The starting design is a 66-residue minibinder that lays its first and third helices against a largely helical surface of the target, an Hpt domain-containing protein from Desulfovibrionaceae.

Target sequence: MIHEGKNLINLSRMLERFDHDRELVDEVVAVFVSETPERVRRLADAAKQGDMEQLVRLAHSLKGVCGTMHAEPLRELSYQVEMAARAGDAQVAGELIPQLLAMLGELSHYLETAAAGDLPSG

Starting binder sequence: MMTPEEEREEKERSATTAKSLMELIKGRAAITGQSPAEVLENKPLREAYERYVADHPELKEEFERQ

Co-folded model of the target and the binder:
């Protein structure tokens, strides 16, 4: 149905990074999906409040997690938000945040539905 | 039977996995406000930490300093 999510993460490289430990990868994905609503809320709140220090922390955290998961588009966008926030550029950070939140939601939805679809389609 | 080269390669892969796990724990700590020890109250993450980090004392020390 929605194939944009598979372009947001390289699951084969994620498996390689985690030693082909499927159980660990499944847990990392589940943790990421479970954390997404809180990440969305905190990022949106920090942007709304103009809290650049918090945006730096949140974007840096998301960048790191995406890097370990091989979710490169979201990692790059998180990096851009982090840099704008470090520079104090509230206008650029504010312009990037809706894109970041949309992509974060798309990735999380893809991971949640891809895991749910593995069994019924077989 | 593992040769010395195969043993070295396995340790390098394990170190990469351990580093990636440490980054995930750090990321979770940042979003929740928890210490790394509190993040590891999640049993699957603690089991993975013990499985992958225990054999890399330099990484374990680095993690504990954060």
């Amino acid at each position: 149905m929605i194939h944009e999510g598979k372009n947001l993460i390289n699951l084969s490289r994620m498996l390689e990074r985690f030693d082909h430990d499927r159980e660990l990868v499944d847990e990392v994905v589940a943790v990421f999906v479970s954390e997404t609503p809180e990440r969305v809320r905190r990022l949106a709140d920090a942007a709304k409040q103009g809290d650049m220090e918090q945006l730096v922390r949140l974007a840096h955290s998301l960048k790191g997690v995406c890097g370990t998961m091989h979710a490169e588009p979201l990692r790059e966008l998180s990096y851009q938000v982090e840099m704008a926030a470090r520079a104090g550029d509230a206008q650029v950070a504010g312009e990037l945040i809706p894109q970041l939140l949309a992509m974060l939601g798309e990735l999380s939805h893809y991971l949640e539905t891809a895991a749910a679809g593995d069994l019924p389609s077989g | 039977m593992m040769t010395p080269e195969e043993e070295r390669e396995e340790k390098e892969r394990s170190a990469t996995t351990a580093k990636s796990l440490m980054e995930l724990i750090k990321g979770r700590a940042a979003i929740t406000g928890q210490s790394p020890a509190e993040v590891l109250e999640n049993k699957p993450l603690r089991e993975a930490y013990e499985r992958y980090v225990a054999d890399h004392p330099e990484l374990k020390e680095e993690f504990e300093r954060q």

The structures and the effect of every change are inferred from computer predictions, with nothing measured.

Along the binder's first helix, Thr17, Ser20 and Leu24 gather around target Phe18, while Arg28 and Ile31 reach a charged patch containing target Glu35, Arg39 and Arg42. From the third helix, Arg51 and Tyr52 meet target Asp21. Each trial alters the current lead, the best design so far.

What happens if we change binder threonine 17 to aspartate? The threonine rests against target Phe18 and hydrogen bonds to the backbone of target Arg17.

Result: The change is predicted to be deleterious. The variant cannot be placed reliably on the target, so its contacts are unknown, but a charge probably sits poorly beside an aromatic ring.

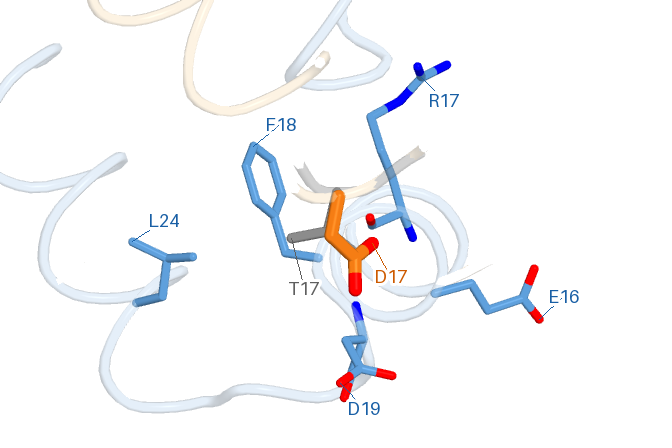
Threonine 17 to aspartate, overlaid on the earlier pose near target Arg17 and Phe18, with the old side chain gray, the new one orange and target residues blue. Throughout, dashed lines are the polar contacts of just the one model drawn; only those that persist from model to model count as bonds in the text.

Suppose we change threonine 16 to valine and arginine 51 to tyrosine: what follows? Binder Thr16, in the first helix, only grazes target Arg17, while Arg51 forms a salt bridge with target Asp21.

Result: The pair is predicted to be beneficial and gives us a new lead. Tyr51 finds no lasting partner, but binder Leu21 now meets target Phe18 and Leu24. That nonpolar contact may help, though neither change can be credited alone.

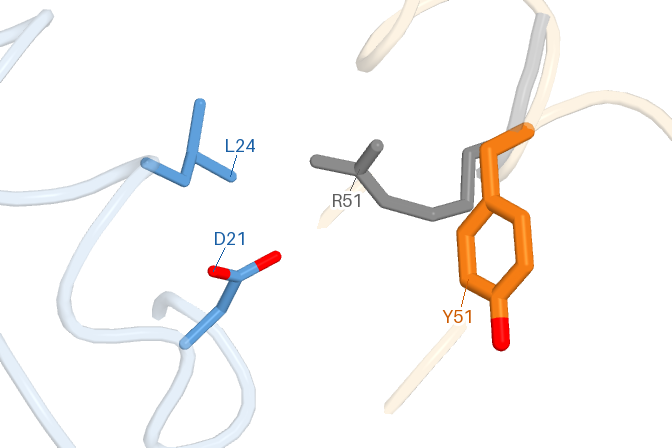
Arginine 51 to tyrosine, beside target Asp21 and Leu24.

What if we now change that unpartnered tyrosine 51 to lysine?

Result: Lysine is predicted to be beneficial, and it is carried forward with Val16. The salt bridge to target Asp21 returns, and likely outweighs the loss of the Leu21 contacts and of a hydrogen bond from the binder's Gly27 backbone to target Ser61.

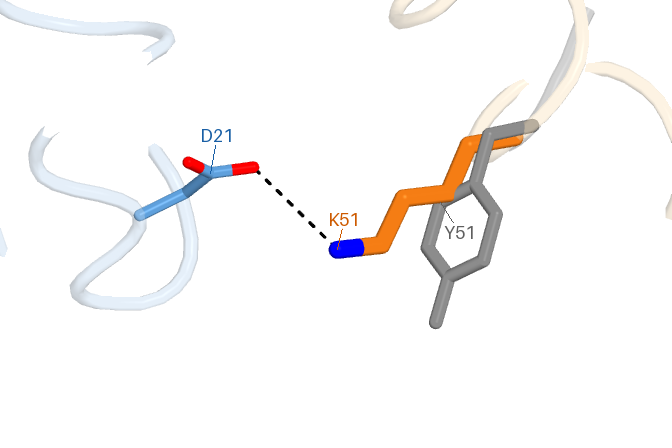
Tyrosine 51 to lysine, with target Asp21.

How does the binder respond to changing isoleucine 31 to leucine? The isoleucine lies against target Glu38 and Arg39, and its backbone hydrogen bonds to target Arg42.

Result: This swap is predicted to be deleterious. Leucine touches target Glu35 and Arg39 but loses Glu38 and the Arg42 bond. Moving the side chain's branch point may spoil the fit.

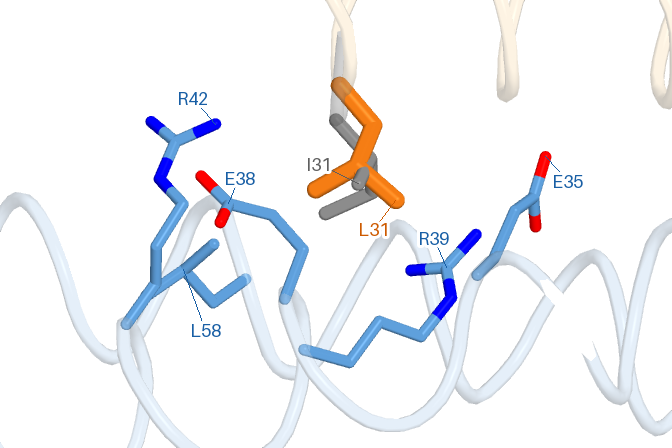
Isoleucine 31 to leucine, among target Glu35, Glu38, Arg39 and Arg42.

What would you expect from threonine 17 to proline, at the binder position that touches target Phe18 and bonds to the Arg17 backbone?

Result: Proline is predicted to be strongly deleterious. It still touches Phe18, as binder Tyr52 now does, but binder Ser20, Glu23 and Leu24 all lose contacts. Lacking a backbone amide hydrogen, proline probably distorts the first helix.

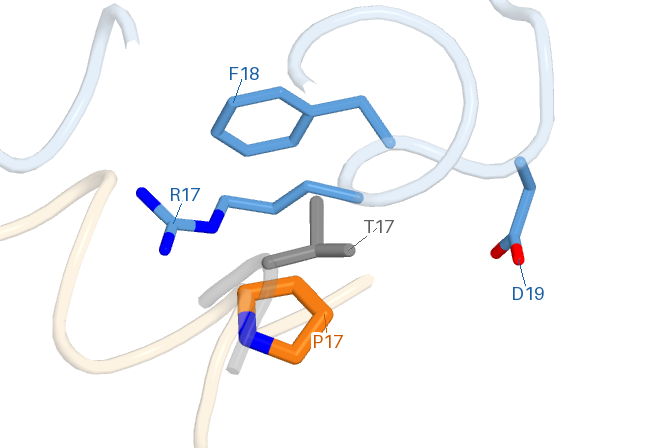
Threonine 17 to proline, near target Arg17, Phe18 and Asp19.

What about glycine 27 to arginine? This first-helix glycine makes only glancing contact with target Arg39, Ser61 and Val65.

Result: The change is predicted to be strongly deleterious, and no dependable binding arrangement emerges. There is probably too little room for arginine, whose charge may also be repelled by target Arg39.

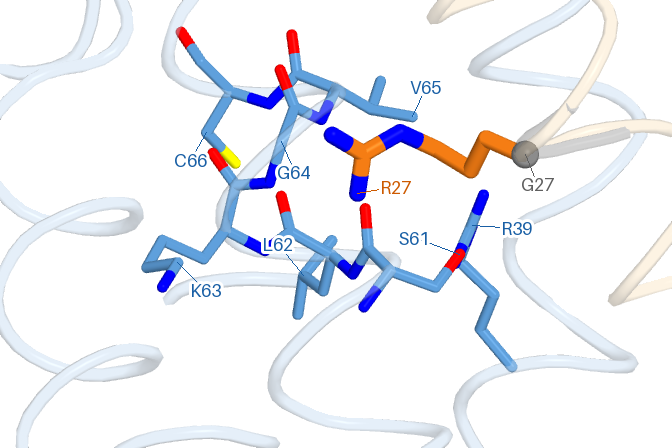
Glycine 27 to arginine, overlaid on the earlier pose near target Arg39, Ser61 and Val65.

How do serine 20 to aspartate, glutamate 23 to glutamine and lysine 51 to tyrosine fare together? Binder Ser20 hydrogen bonds to target Arg17 and touches Phe18 and Thr68. Glu23 lies against target Gly64 and Thr68, and Lys51 pairs with target Asp21.

Result: Together they are predicted to be strongly deleterious, leaving the binder's placement uncertain. Tyrosine has already fared worse than lysine at 51, and a charge beside target Phe18 may add to the cost, but the effects cannot be separated.

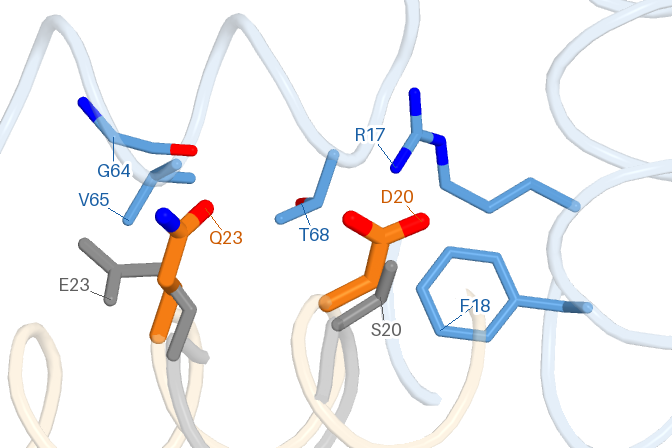
Serine 20 to aspartate and glutamate 23 to glutamine, overlaid on the earlier pose near target Arg17, Phe18, Gly64 and Thr68.

What comes of changing alanine 30 to glutamate? This first-helix alanine hydrogen bonds through its backbone to target Arg42.

Result: Glutamate is predicted to be beneficial and joins the current lead. It keeps the backbone bond and adds a hydrogen bond to target Ser61, the likely source of the gain, although binder Glu10 now sits near the similarly charged target Asp19.

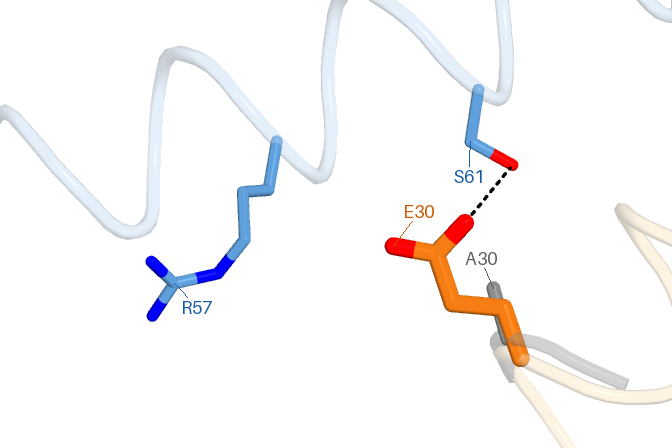
Alanine 30 to glutamate, with target Arg57 and Ser61.

And if we change arginine 28 to leucine and glutamate 30 to aspartate? Binder Arg28 touches target Val31, hydrogen bonds to Ser34 and forms a salt bridge with Glu35. Glu30 bonds to target Arg42 and Ser61.

Result: This pair is predicted to be strongly deleterious. Leu28 retains only Val31, the shorter Asp30 hardly reaches either partner, and binder Glu23 loses its contacts. Giving up polar bonds at both changed positions plausibly explains the drop.

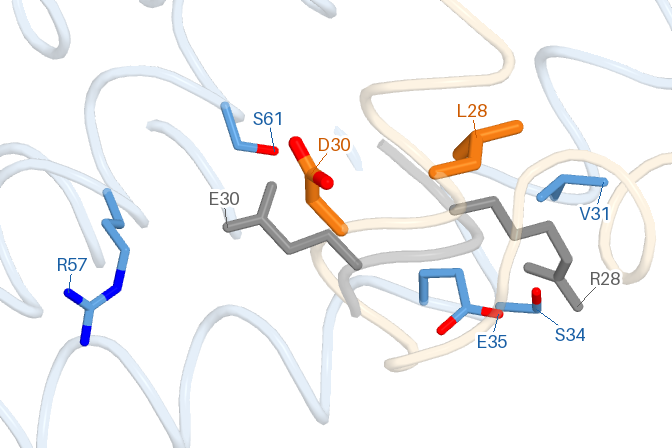
Arginine 28 to leucine and glutamate 30 to aspartate, near target Val31, Ser34, Glu35 and Ser61.

Where do serine 20 to glycine, isoleucine 31 to leucine and asparagine 42 to aspartate take us? Binder Ser20 contacts target Arg17, Phe18 and Thr68, Ile31 lies across the charged patch, and Asn42, in a loop, hydrogen bonds to target Glu27.

Result: The combination is predicted to be strongly deleterious. Leu31 preserves the contacts this time, but Gly20 all but loses them, and Asp42 faces Glu27 with a like charge. Repulsion and a more flexible helix may both contribute.

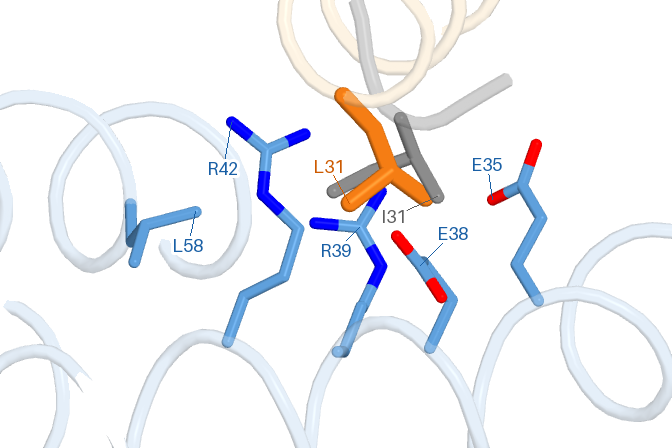
Isoleucine 31 to leucine, shown with target Glu35, Glu38, Arg39 and Arg42.

What is your guess for glutamate 10 to arginine, threonine 17 to valine and glycine 27 to alanine, all in the first helix? Glu10 sits near target Asp19, Thr17 contacts target Arg17 and Phe18, and Gly27 skims target Arg39 and Ser61.

Result: The set is predicted to be strongly beneficial, and all three are kept. Arg10 has no stable partner, but the like-charge pairing is gone and binder Arg13 forms a salt bridge with Asp19. Val17 stays against Phe18 without the hydrogen bond, and Ala27 touches the target only lightly. Binder Leu21 regains target Leu24, while Tyr52 lets go of Asp19. Better charge matching and a nonpolar neighbor for Phe18 are plausible reasons, though no change is isolated.

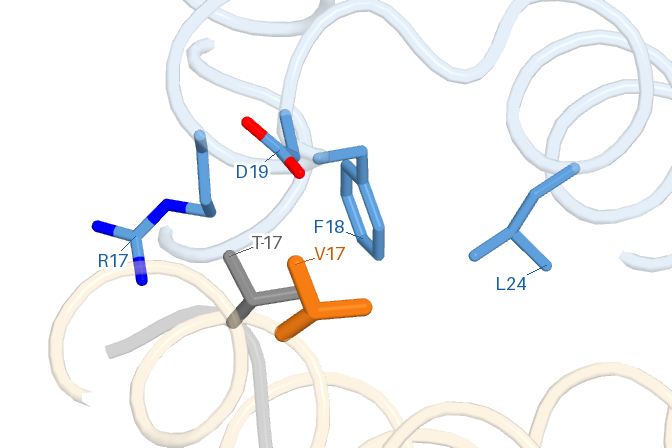
Threonine 17 to valine, near target Arg17, Phe18, Asp19 and Leu24.

What does arginine 28 to methionine do? In the current lead, the arginine still engages target Val31, Ser34 and Glu35.

Result: Methionine is predicted to be deleterious. It touches Val31 and Glu35 but makes neither the hydrogen bond nor the salt bridge, suggesting that this position needs a polar tip as well as bulk.

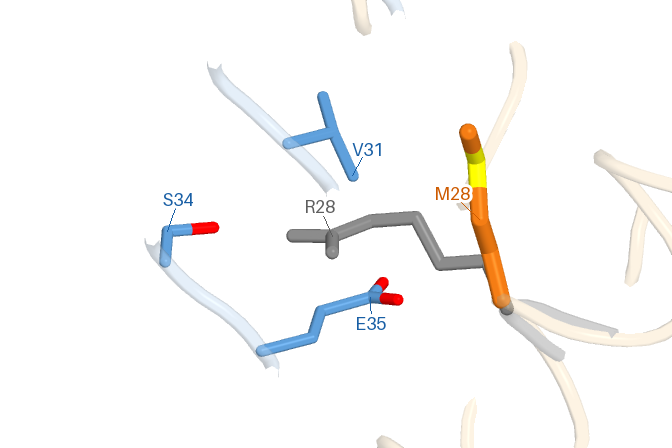
Arginine 28 to methionine, with target Val31, Ser34 and Glu35.

How about isoleucine 31 to valine? The binder's isoleucine now touches target Glu35, Glu38, Arg39 and Arg42.

Result: The change is predicted to be neutral, so the current lead stands. Valine keeps most contacts, including the backbone bond to Arg42, and binder Ala27 gains a backbone bond to target Ser61. Valine branches at the same carbon as isoleucine, which may be why it is tolerated better than leucine.

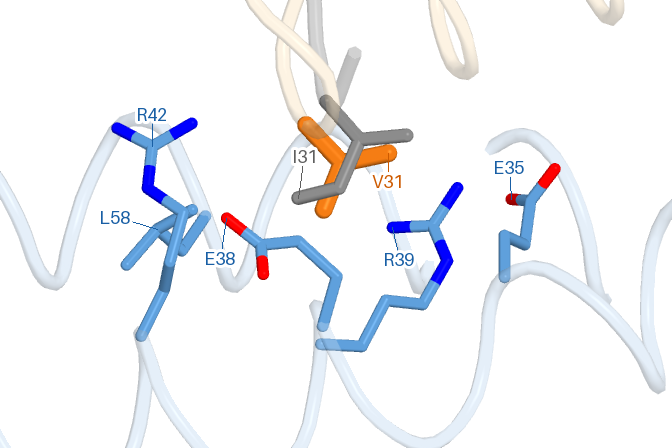
Isoleucine 31 to valine, among target Glu35, Glu38, Arg39 and Arg42.

What happens with glutamate 23 to valine, leucine 24 to tyrosine and lysine 51 to isoleucine? Binder Glu23 touches target Thr68, binder Leu24 nestles among target Phe18, Val28 and Val65, and Lys51 pairs with target Asp21.

Result: These changes are predicted to be strongly deleterious. Val23 touches target Gly64 and Thr68. Tyr24 reaches target Val31 and bonds to the Val28 backbone but leaves Phe18, and Ile51 has no lasting contact. Losing the Phe18 contact and the salt bridge probably outweighs the additions.

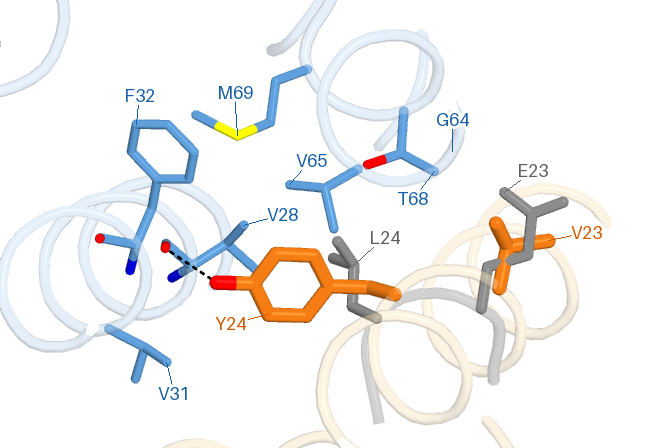
Leucine 24 to tyrosine and glutamate 23 to valine, near target Val28, Val31, Val65 and Thr68.

What should we expect from leucine 45 to tyrosine? This third-helix leucine leans on target Glu27.

Result: Tyrosine is predicted to be neutral and is not kept. It adds a backbone hydrogen bond to Glu27 and reaches target Val28 and Val31, while binder Glu30 pairs with target Arg57. Binder Arg28 and Asn42 lose hydrogen bonds, however, so gains and losses may cancel.

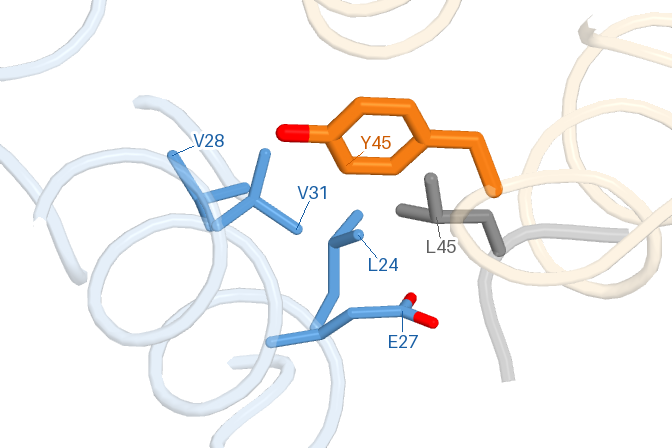
Leucine 45 to tyrosine, with target Glu27, Val28 and Val31.

How would glutamate 7 to leucine, valine 17 to isoleucine and arginine 28 to histidine turn out? Binder Glu7, early in the first helix, has no regular partner. Val17 touches target Phe18, and Arg28 engages target Val31, Ser34 and Glu35.

Result: The trio is predicted to be neutral and is not adopted. Leu7 remains unengaged, Ile17 keeps Phe18, and His28 touches Val31 and hydrogen bonds to Glu35. That bond may partly stand in for the salt bridge.

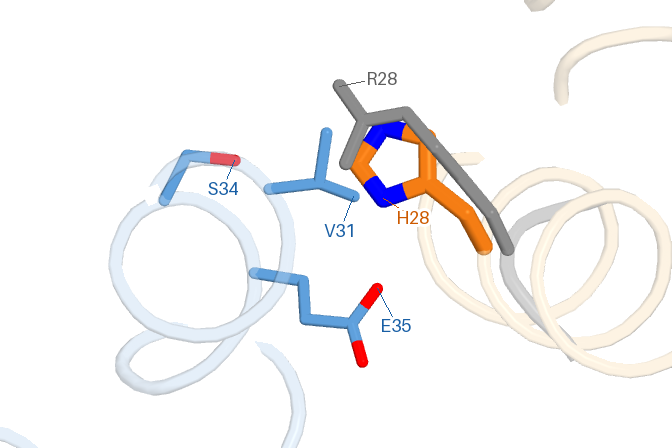
Arginine 28 to histidine, beside target Val31, Ser34 and Glu35.

The best design overall therefore carries glutamate 10 to arginine, threonine 16 to valine, threonine 17 to valine, glycine 27 to alanine, alanine 30 to glutamate and arginine 51 to lysine. Together these are predicted to be strongly beneficial relative to the start, and the interface is modelled with confidence.

Final binder sequence: MMTPEEERERKERSAVVAKSLMELIKARAEITGQSPAEVLENKPLREAYEKYVADHPELKEEFERQ

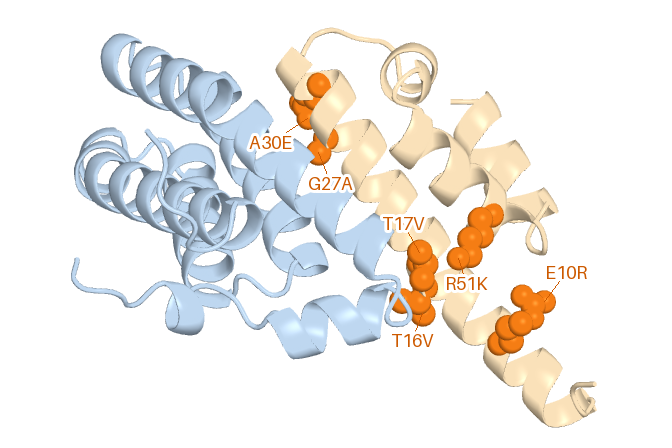
The final complex, with the target pale blue, the binder pale orange and side chains that differ from the start as orange spheres.

So what does this target want from a binder? The predictions favor surrounding target Phe18 with valine or isoleucine at binder position 17, serine at 20 and leucine at 24, though this evidence comes largely from combined changes. Farther along the helix, they favor a small residue at 27, arginine at 28 for target Glu35, glutamate at 30, and isoleucine or valine at 31. For the target's acidic loop they favor positive partners, with binder Arg13 facing Asp19 and Lys51 facing Asp21.

They argue against proline or aspartate at 17, a bulky charge at 27, a nonpolar side chain at 28 and leucine at 31. More tentatively, they disfavor acidic side chains facing target Asp19 or Glu27.